Side chains at the interface of a minibinder and a PAS domain protein

An exposed strand isoleucine lies at the centre of this site on a PAS domain-containing protein from Gammaproteobacteria, with polar and charged residues around it. All structures and binding outcomes here come from prediction, not measurement.

Target sequence: LSTLAQNIPTRLPQLPGEMGQISQSVNNLAQALRETRTLNDLIIENAADGVIAIDRQGDVTTMNPAAEVITGYQRHELVGQRYSMLFDNSQFYSPVLDTLEHGTEHVALEISFPGRDRTIELSVTTSRIHNTHGEMIGALVIFSDLTARKETQRRMAQAERLATLGELMAGVAHEVRNPLTA

Starting binder sequence: MSELERLFARYKERRANFGKLNEQEAPDDPEDRERFEAELQRKHEEKMLALRRFVEAQARAQQ

Co-folded model of the target and the binder:
Amino acid sequence: LSTLAQNIPTRLPQLPGEMGQISQSVNNLAQALRETRTLNDLIIENAADGVIAIDRQGDVTTMNPAAEVITGYQRHELVGQRYSMLFDNSQFYSPVLDTLEHGTEHVALEISFPGRDRTIELSVTTSRIHNTHGEMIGALVIFSDLTARKETQRRMAQAERLATLGELMAGVAHEVRNPLTA
Amino acid sequence: MSELERLFARYKERRANFGKLNEQEAPDDPEDRERFEAELQRKHEEKMLALRRFVEAQARAQQ
């Protein structure tokens, strides 16, 4: 955004033609930036859900701001690209490509997704997309970042293991002090 | 209220239901914790399905 845009209110007026398209894009970007800050503040507890859609050829047609945050890829890197080419040479099973090709619908399926910078534990939900005439036009995947939930579960399990060890060590100390009472 | 507005409102409701439960501390008792985690998963699934319905409807409208 230019210096002129910085001096304008956070929402530009509705304008006709090409100016209206530019104004709407600026308003959408401002909203997405504000929502991204809010979601980053909450990511430790619960991230907003990512959305990616692909067409019948498997090319990415859309992704929302949450998908950018979760995957580490920006919209301009993915839209128009073949979804499958964004994964490395791993043997990654893609639920949304399975849905596109076979019609299998997944609900809250847990996967390890190869994000841009790191592997991300996701809950994914997929569906084929149909137009108003019932024709299949692609597929979508909706996903949530499970990292915070999995880390909390790991910490609780470790704390319980340490508490159990503490109880055993207290029992051993008691047996050493009073071996004949056992 | 349009179909898209209704579906998005439903998603927000289910997201709030999940968020309220997800912010609670899990119980210490293992059996209570298992039930808590099952309910959390159920609300997560409801949220995900509500979002799916909204996105499907939005995609149709943008034909």

That isoleucine is the target's I142, which the 63-residue binder covers with M48 and L51 from the second of its two helices. Each binder mutant is compared with its parent, the best design so far.

1. Problem: Is H44D/M48Y harmful or helpful to the complex? Solution: Very harmful, by prediction. The parent's H44 hydrogen-bonds to target S123, and its M48 rests on target T125, I142 and F143. The mutant cannot be placed reliably, perhaps because of the new charge, the rigid ring or both.

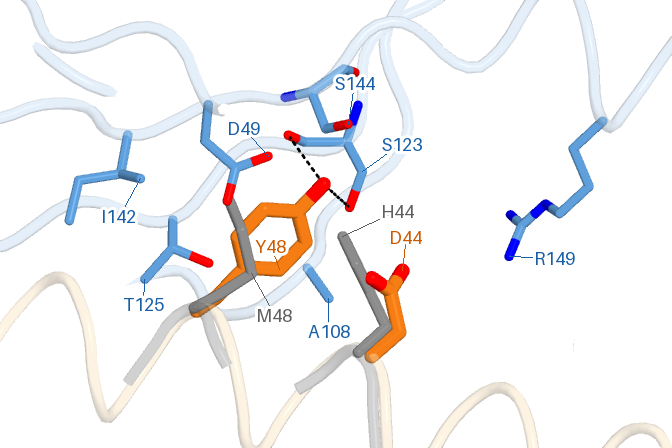
M48Y and H44D near target S123, T125 and I142, with old side chains gray, new ones orange and target residues blue. Each close-up shows one of several predicted models, with close polar atoms joined by dashes; the text follows the consensus of the predictions, so the two can differ.

2. Problem: Does M48F/Q63L make the binder bind better? Solution: No, predicted binding is far worse, with no dependable binding mode. Q63 had touched target N131. A second poor result with a ring at position 48 suggests that flexible methionine fits the strands better, though neither mutant isolates it.

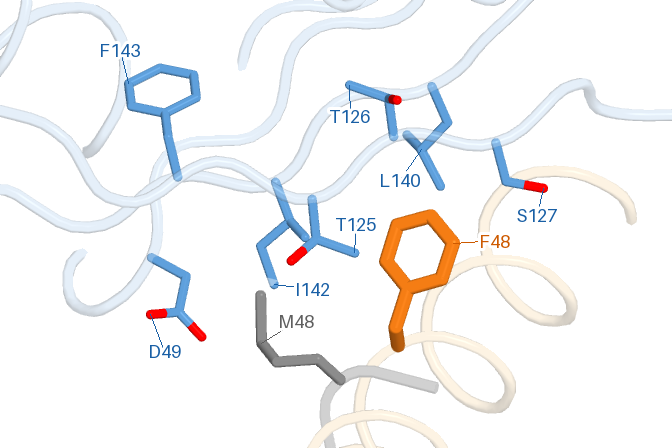
M48F near target T125, I142 and F143.

3. Problem: Does F18Y/H44F help or hurt? Solution: It is predicted to hurt. Y18 only grazes target R149. F44 lies against target A108, S123 and S144 but cannot make histidine's hydrogen bond, and binder M48 leaves target T125. New contacts with target I43 and I44 apparently do not compensate.

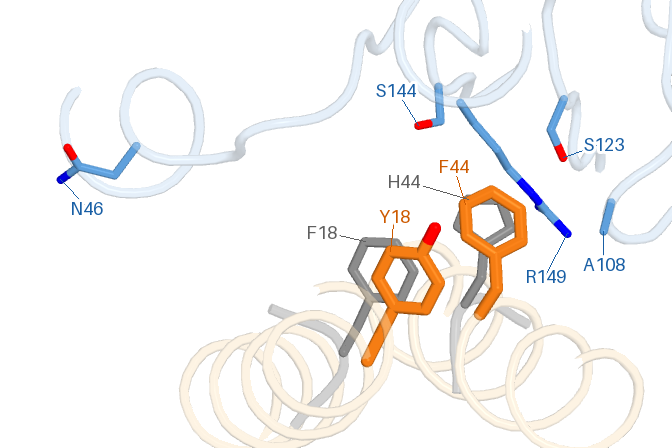
H44F and F18Y near target A108, S123, S144 and R149.

4. Problem: How would Y11R/E56D change engagement with the target? Solution: Modelled engagement weakens greatly, leaving no trustworthy placement. The parent's Y11 and E56 hydrogen-bond to target D49 and S127, respectively. Arginine might seem a natural partner for aspartate, but either mutation could upset the geometry.

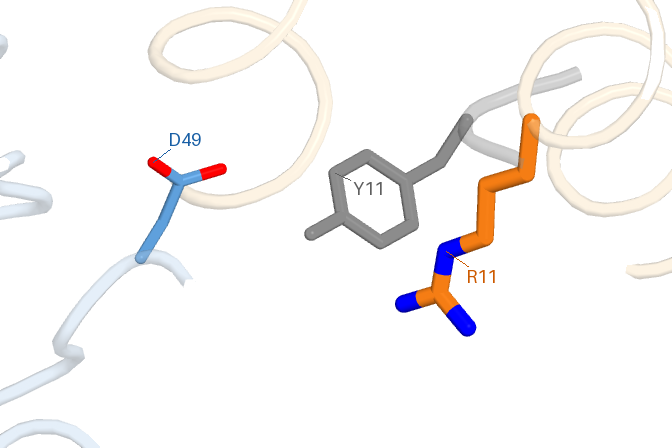
Y11R beside target D49, with the mutant overlaid on the parent's pose.

5. Problem: Would dropping F18I/E56D mean missing a better binder? Solution: No, predicted binding declines sharply. Position 18 has no stable contact before or after. D56 merely brushes target S127 and L140, suggesting that aspartate, one carbon shorter, cannot reach to make glutamate's hydrogen bond.

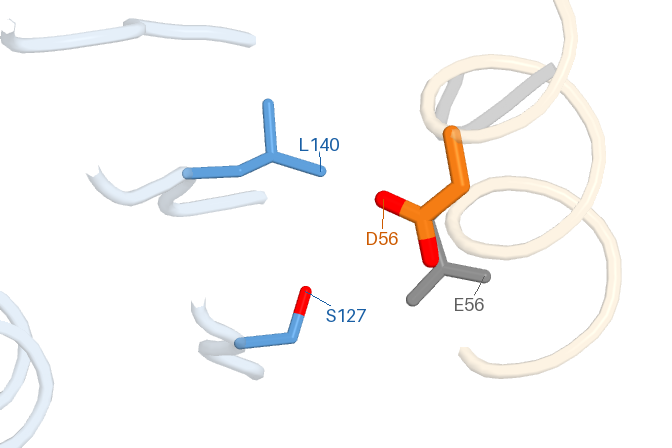
E56D near target S127 and L140, with the parent overlaid on the mutant's pose.

6. Problem: Is Q41L/L51F harmful or helpful? Solution: Harmful, in the model. L41 gives up the hydrogen bond to target R149. F51 adds contacts with target A47 and V51, while binder M48 loses target T125. Broader packing in one place may not repay losses nearby.

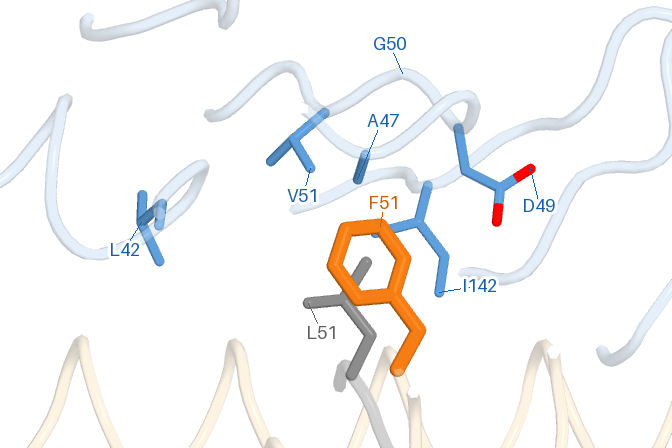
L51F near target A47, D49, V51 and I142.

7. Problem: Does N22L/A26F improve binding? Solution: No, predicted binding stays about the same, and the parent is kept. L22 skims target A148 and R149, while F26 meets target M156 just as alanine did. The extra hydrophobic bulk finds little new to hold.

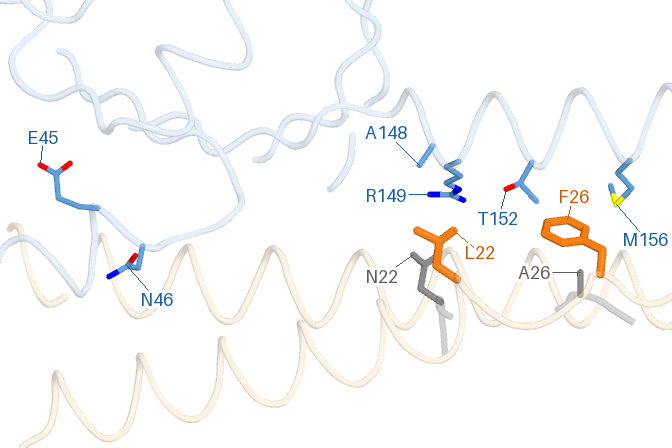
A26F and N22L near target A148, R149 and M156.

8. Problem: Does R33W/R60Q help or hurt? Solution: It is predicted to hurt badly, and no convincing complex emerges. The parent's R33 lies along target M156 and forms a salt bridge with target E160, whereas R60 hardly reaches the target. Losing that charge pair is the likelier cause.

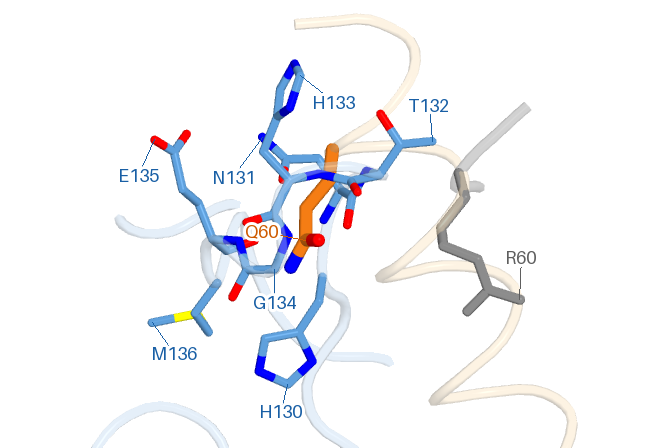
R60Q near target H130 and T132, with the mutant overlaid on the parent's pose.

9. Problem: How would M48N/R52L change engagement? Solution: Computed engagement is far weaker, and the placement is uncertain. Asparagine is short and polar for methionine's hydrophobic seat. Leucine cannot keep R52's salt bridge to target E105 or its hydrogen bond to the target's T126 backbone. Their shares cannot be separated.

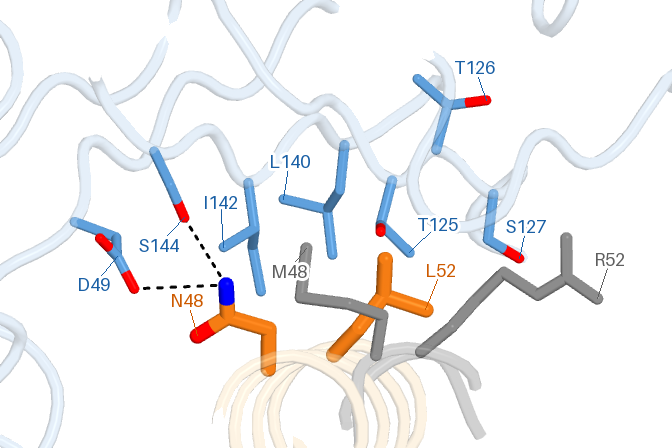
R52L and M48N near target T125, T126 and I142.

10. Problem: Would dropping N22L/K47W mean missing a better binder? Solution: No, expected binding falls steeply, with no reliable arrangement. N22L was tolerated in mutant 7, so suspicion falls on K47W, which trades a salt bridge to target D49 for a bulky, neutral ring.

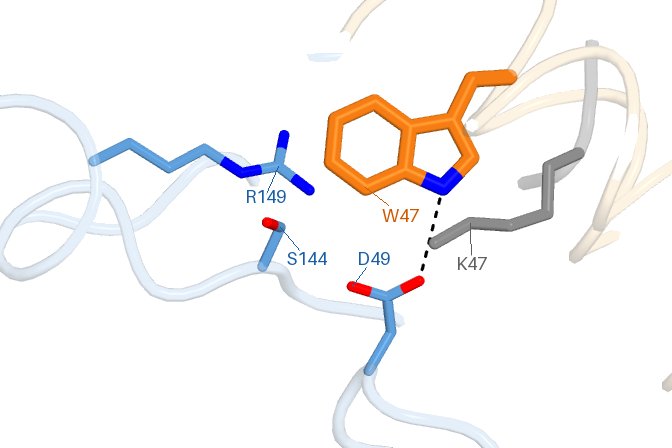
K47W near target D49, S144 and R149.

11. Problem: Is A26P/A59I harmful or helpful? Solution: Very helpful, by prediction, and this mutant becomes the parent. P26 keeps target M156 and adds T152, while I59 settles against target I129, which alanine scarcely reached. Proline may stiffen the binder's loop and isoleucine may fill a hydrophobic gap; either could supply the gain.

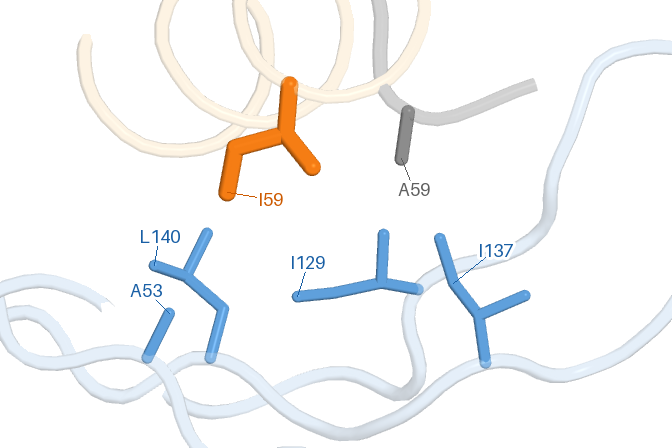
A59I near target I129, I137 and L140.

12. Problem: Does K47Y/R52H make the binder bind better? Solution: No, it is predicted to bind far worse. Y47 hydrogen-bonds to target D49 and H52 to target S127, but the salt bridges to target D49 and E105 disappear, as does binder E56's hydrogen bond. The replacements seem a poor exchange.

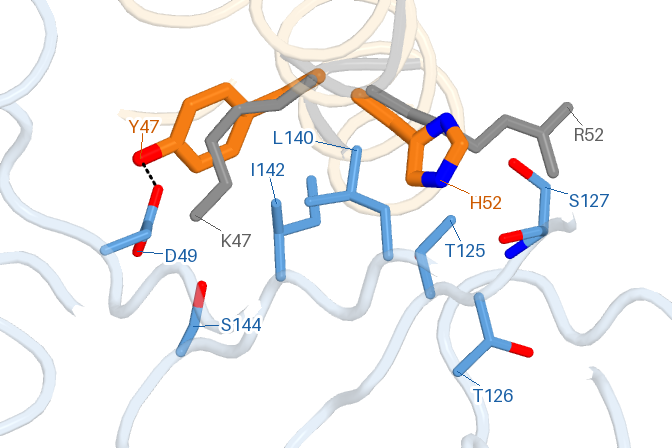
R52H and K47Y near target D49, T125 and S127.

13. Problem: Does E5G/F54I help or hurt? Solution: It hurts, in the model. Position 5 has no lasting target contact, and I54 meets target I43 as phenylalanine did. The contacts do not explain the decline, though glycine may destabilize the first helix.

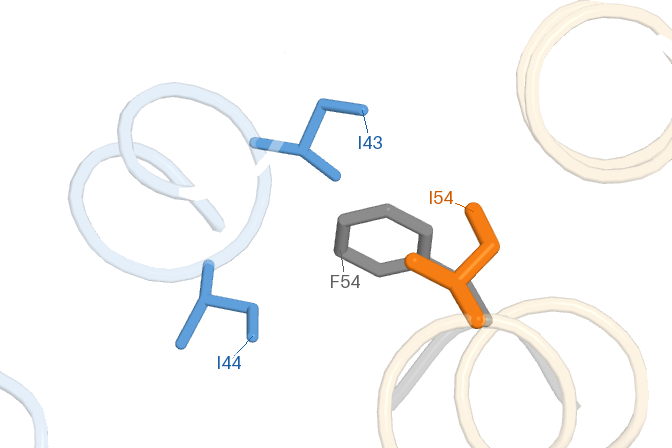
F54I near target I43 and I44.

14. Problem: How would R15W/H44S change engagement? Solution: Predicted engagement weakens greatly. Position 15 stays at the fringe, while S44 loses histidine's packing and hydrogen bond with target S123. Serine can form hydrogen bonds but is probably too short here.

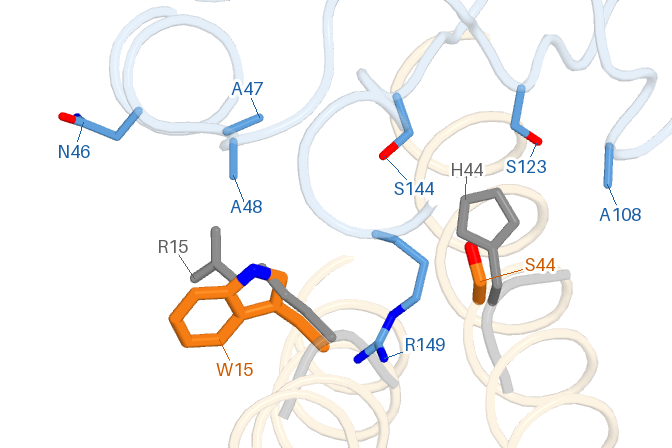
H44S and R15W near target N46, A48 and S123.

15. Problem: Would dropping L4V/L51A mean missing a better binder? Solution: No, computed binding is about the same, so the parent stays. V4 remains peripheral, and A51 loses target D49 but still touches target I142. Binder V55 now reaches that isoleucine too, possibly making up for the smaller side chain.

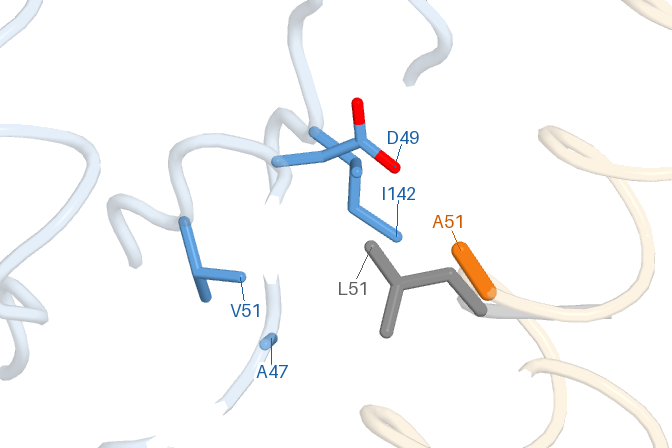
L51A near target D49, V51 and I142.

16. Problem: Is F8S/R52V harmful or helpful? Solution: Helpful, by prediction, and this mutant becomes the parent. S8 largely releases target I43, which binder Y11 and K12 now cover. V52 sits on target T125, L140 and I142, while binder R53 takes over the salt bridge to target E105. This may allow compact hydrophobic packing without sacrificing the charge pair.

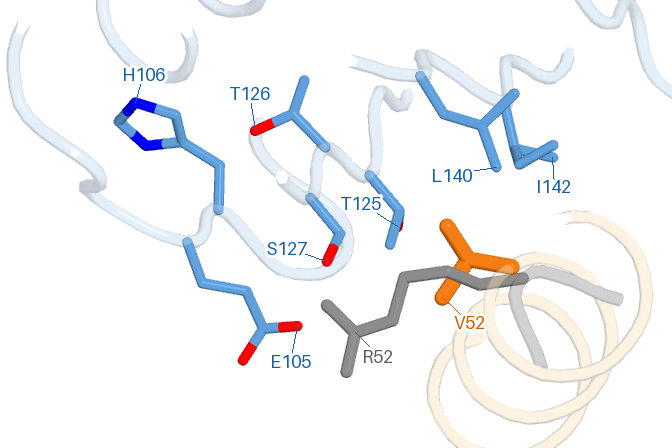
R52V near target E105, T125, L140 and I142.

17. Problem: Does E45Y/A61R improve binding? Solution: No, modelled binding is about level, and the parent is retained. Position 45 exchanges target A108 for V107, and R61 finds no steady partner where alanine had brushed target R37. Both positions appear tolerant.

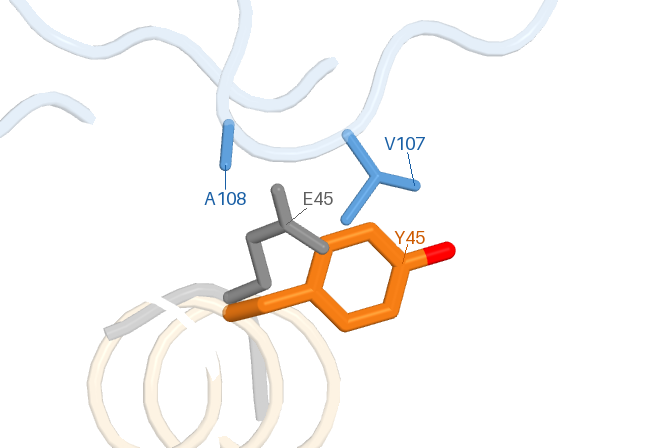
E45Y near target V107 and A108.

18. Problem: Does L4N/R53N help or hurt? Solution: It is predicted to hurt severely, leaving no credible complex. The parent's L4 only skims target N40, whereas its R53 pairs with target E105 and hydrogen-bonds to target S127. Short, neutral asparagine probably cannot do both jobs, although L4N may contribute.

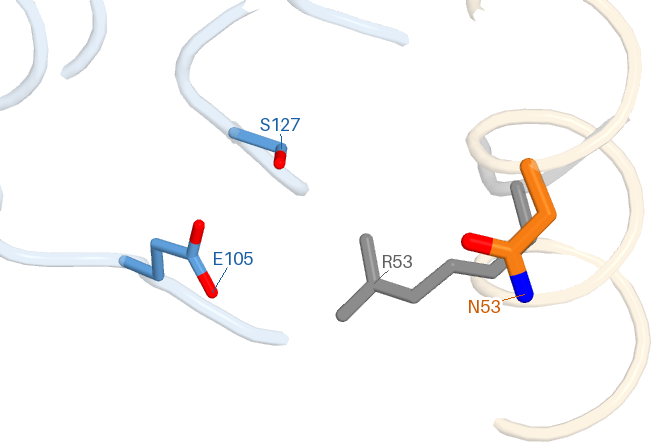
R53N near target E105 and S127.

The best design overall is mutant 16, which carries F8S/A26P/R52V/A59I. It is predicted to bind far better than the start, with a confidently modelled interface.

Final sequence: MSELERLSARYKERRANFGKLNEQEPPDDPEDRERFEAELQRKHEEKMLALVRFVEAQIRAQQ

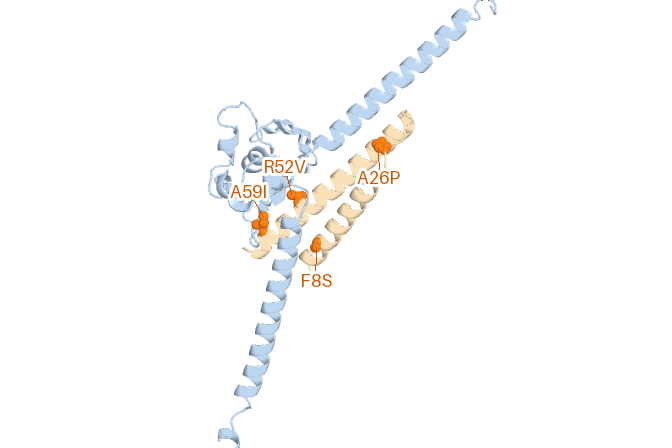
The whole final complex, with the target pale blue, the binder pale orange and side chains that differ from the start as orange spheres.

What does this target want? Because mutations came in pairs, single-position preferences are inferences. The predictions favor a helix that lays nonaromatic hydrophobic side chains over the target's strands: binder M48, L51, V52 and V55 around target L140 and I142, and binder I59 on target I129. Binder F54 covers target I43 and I44, and proline appears to suit loop position 26.

Around that core, they favor polar side chains with enough reach. Binder R33, K47 and R53 supply positive charges to target E160, D49 and E105, while binder Q41, H44 and E56 hydrogen-bond to target R149, S123 and S127. They disfavor rings or a short polar group at binder position 48, rings at 47, replacing H44, shortening E56, and removing a salt bridge without a neighbor to take it over.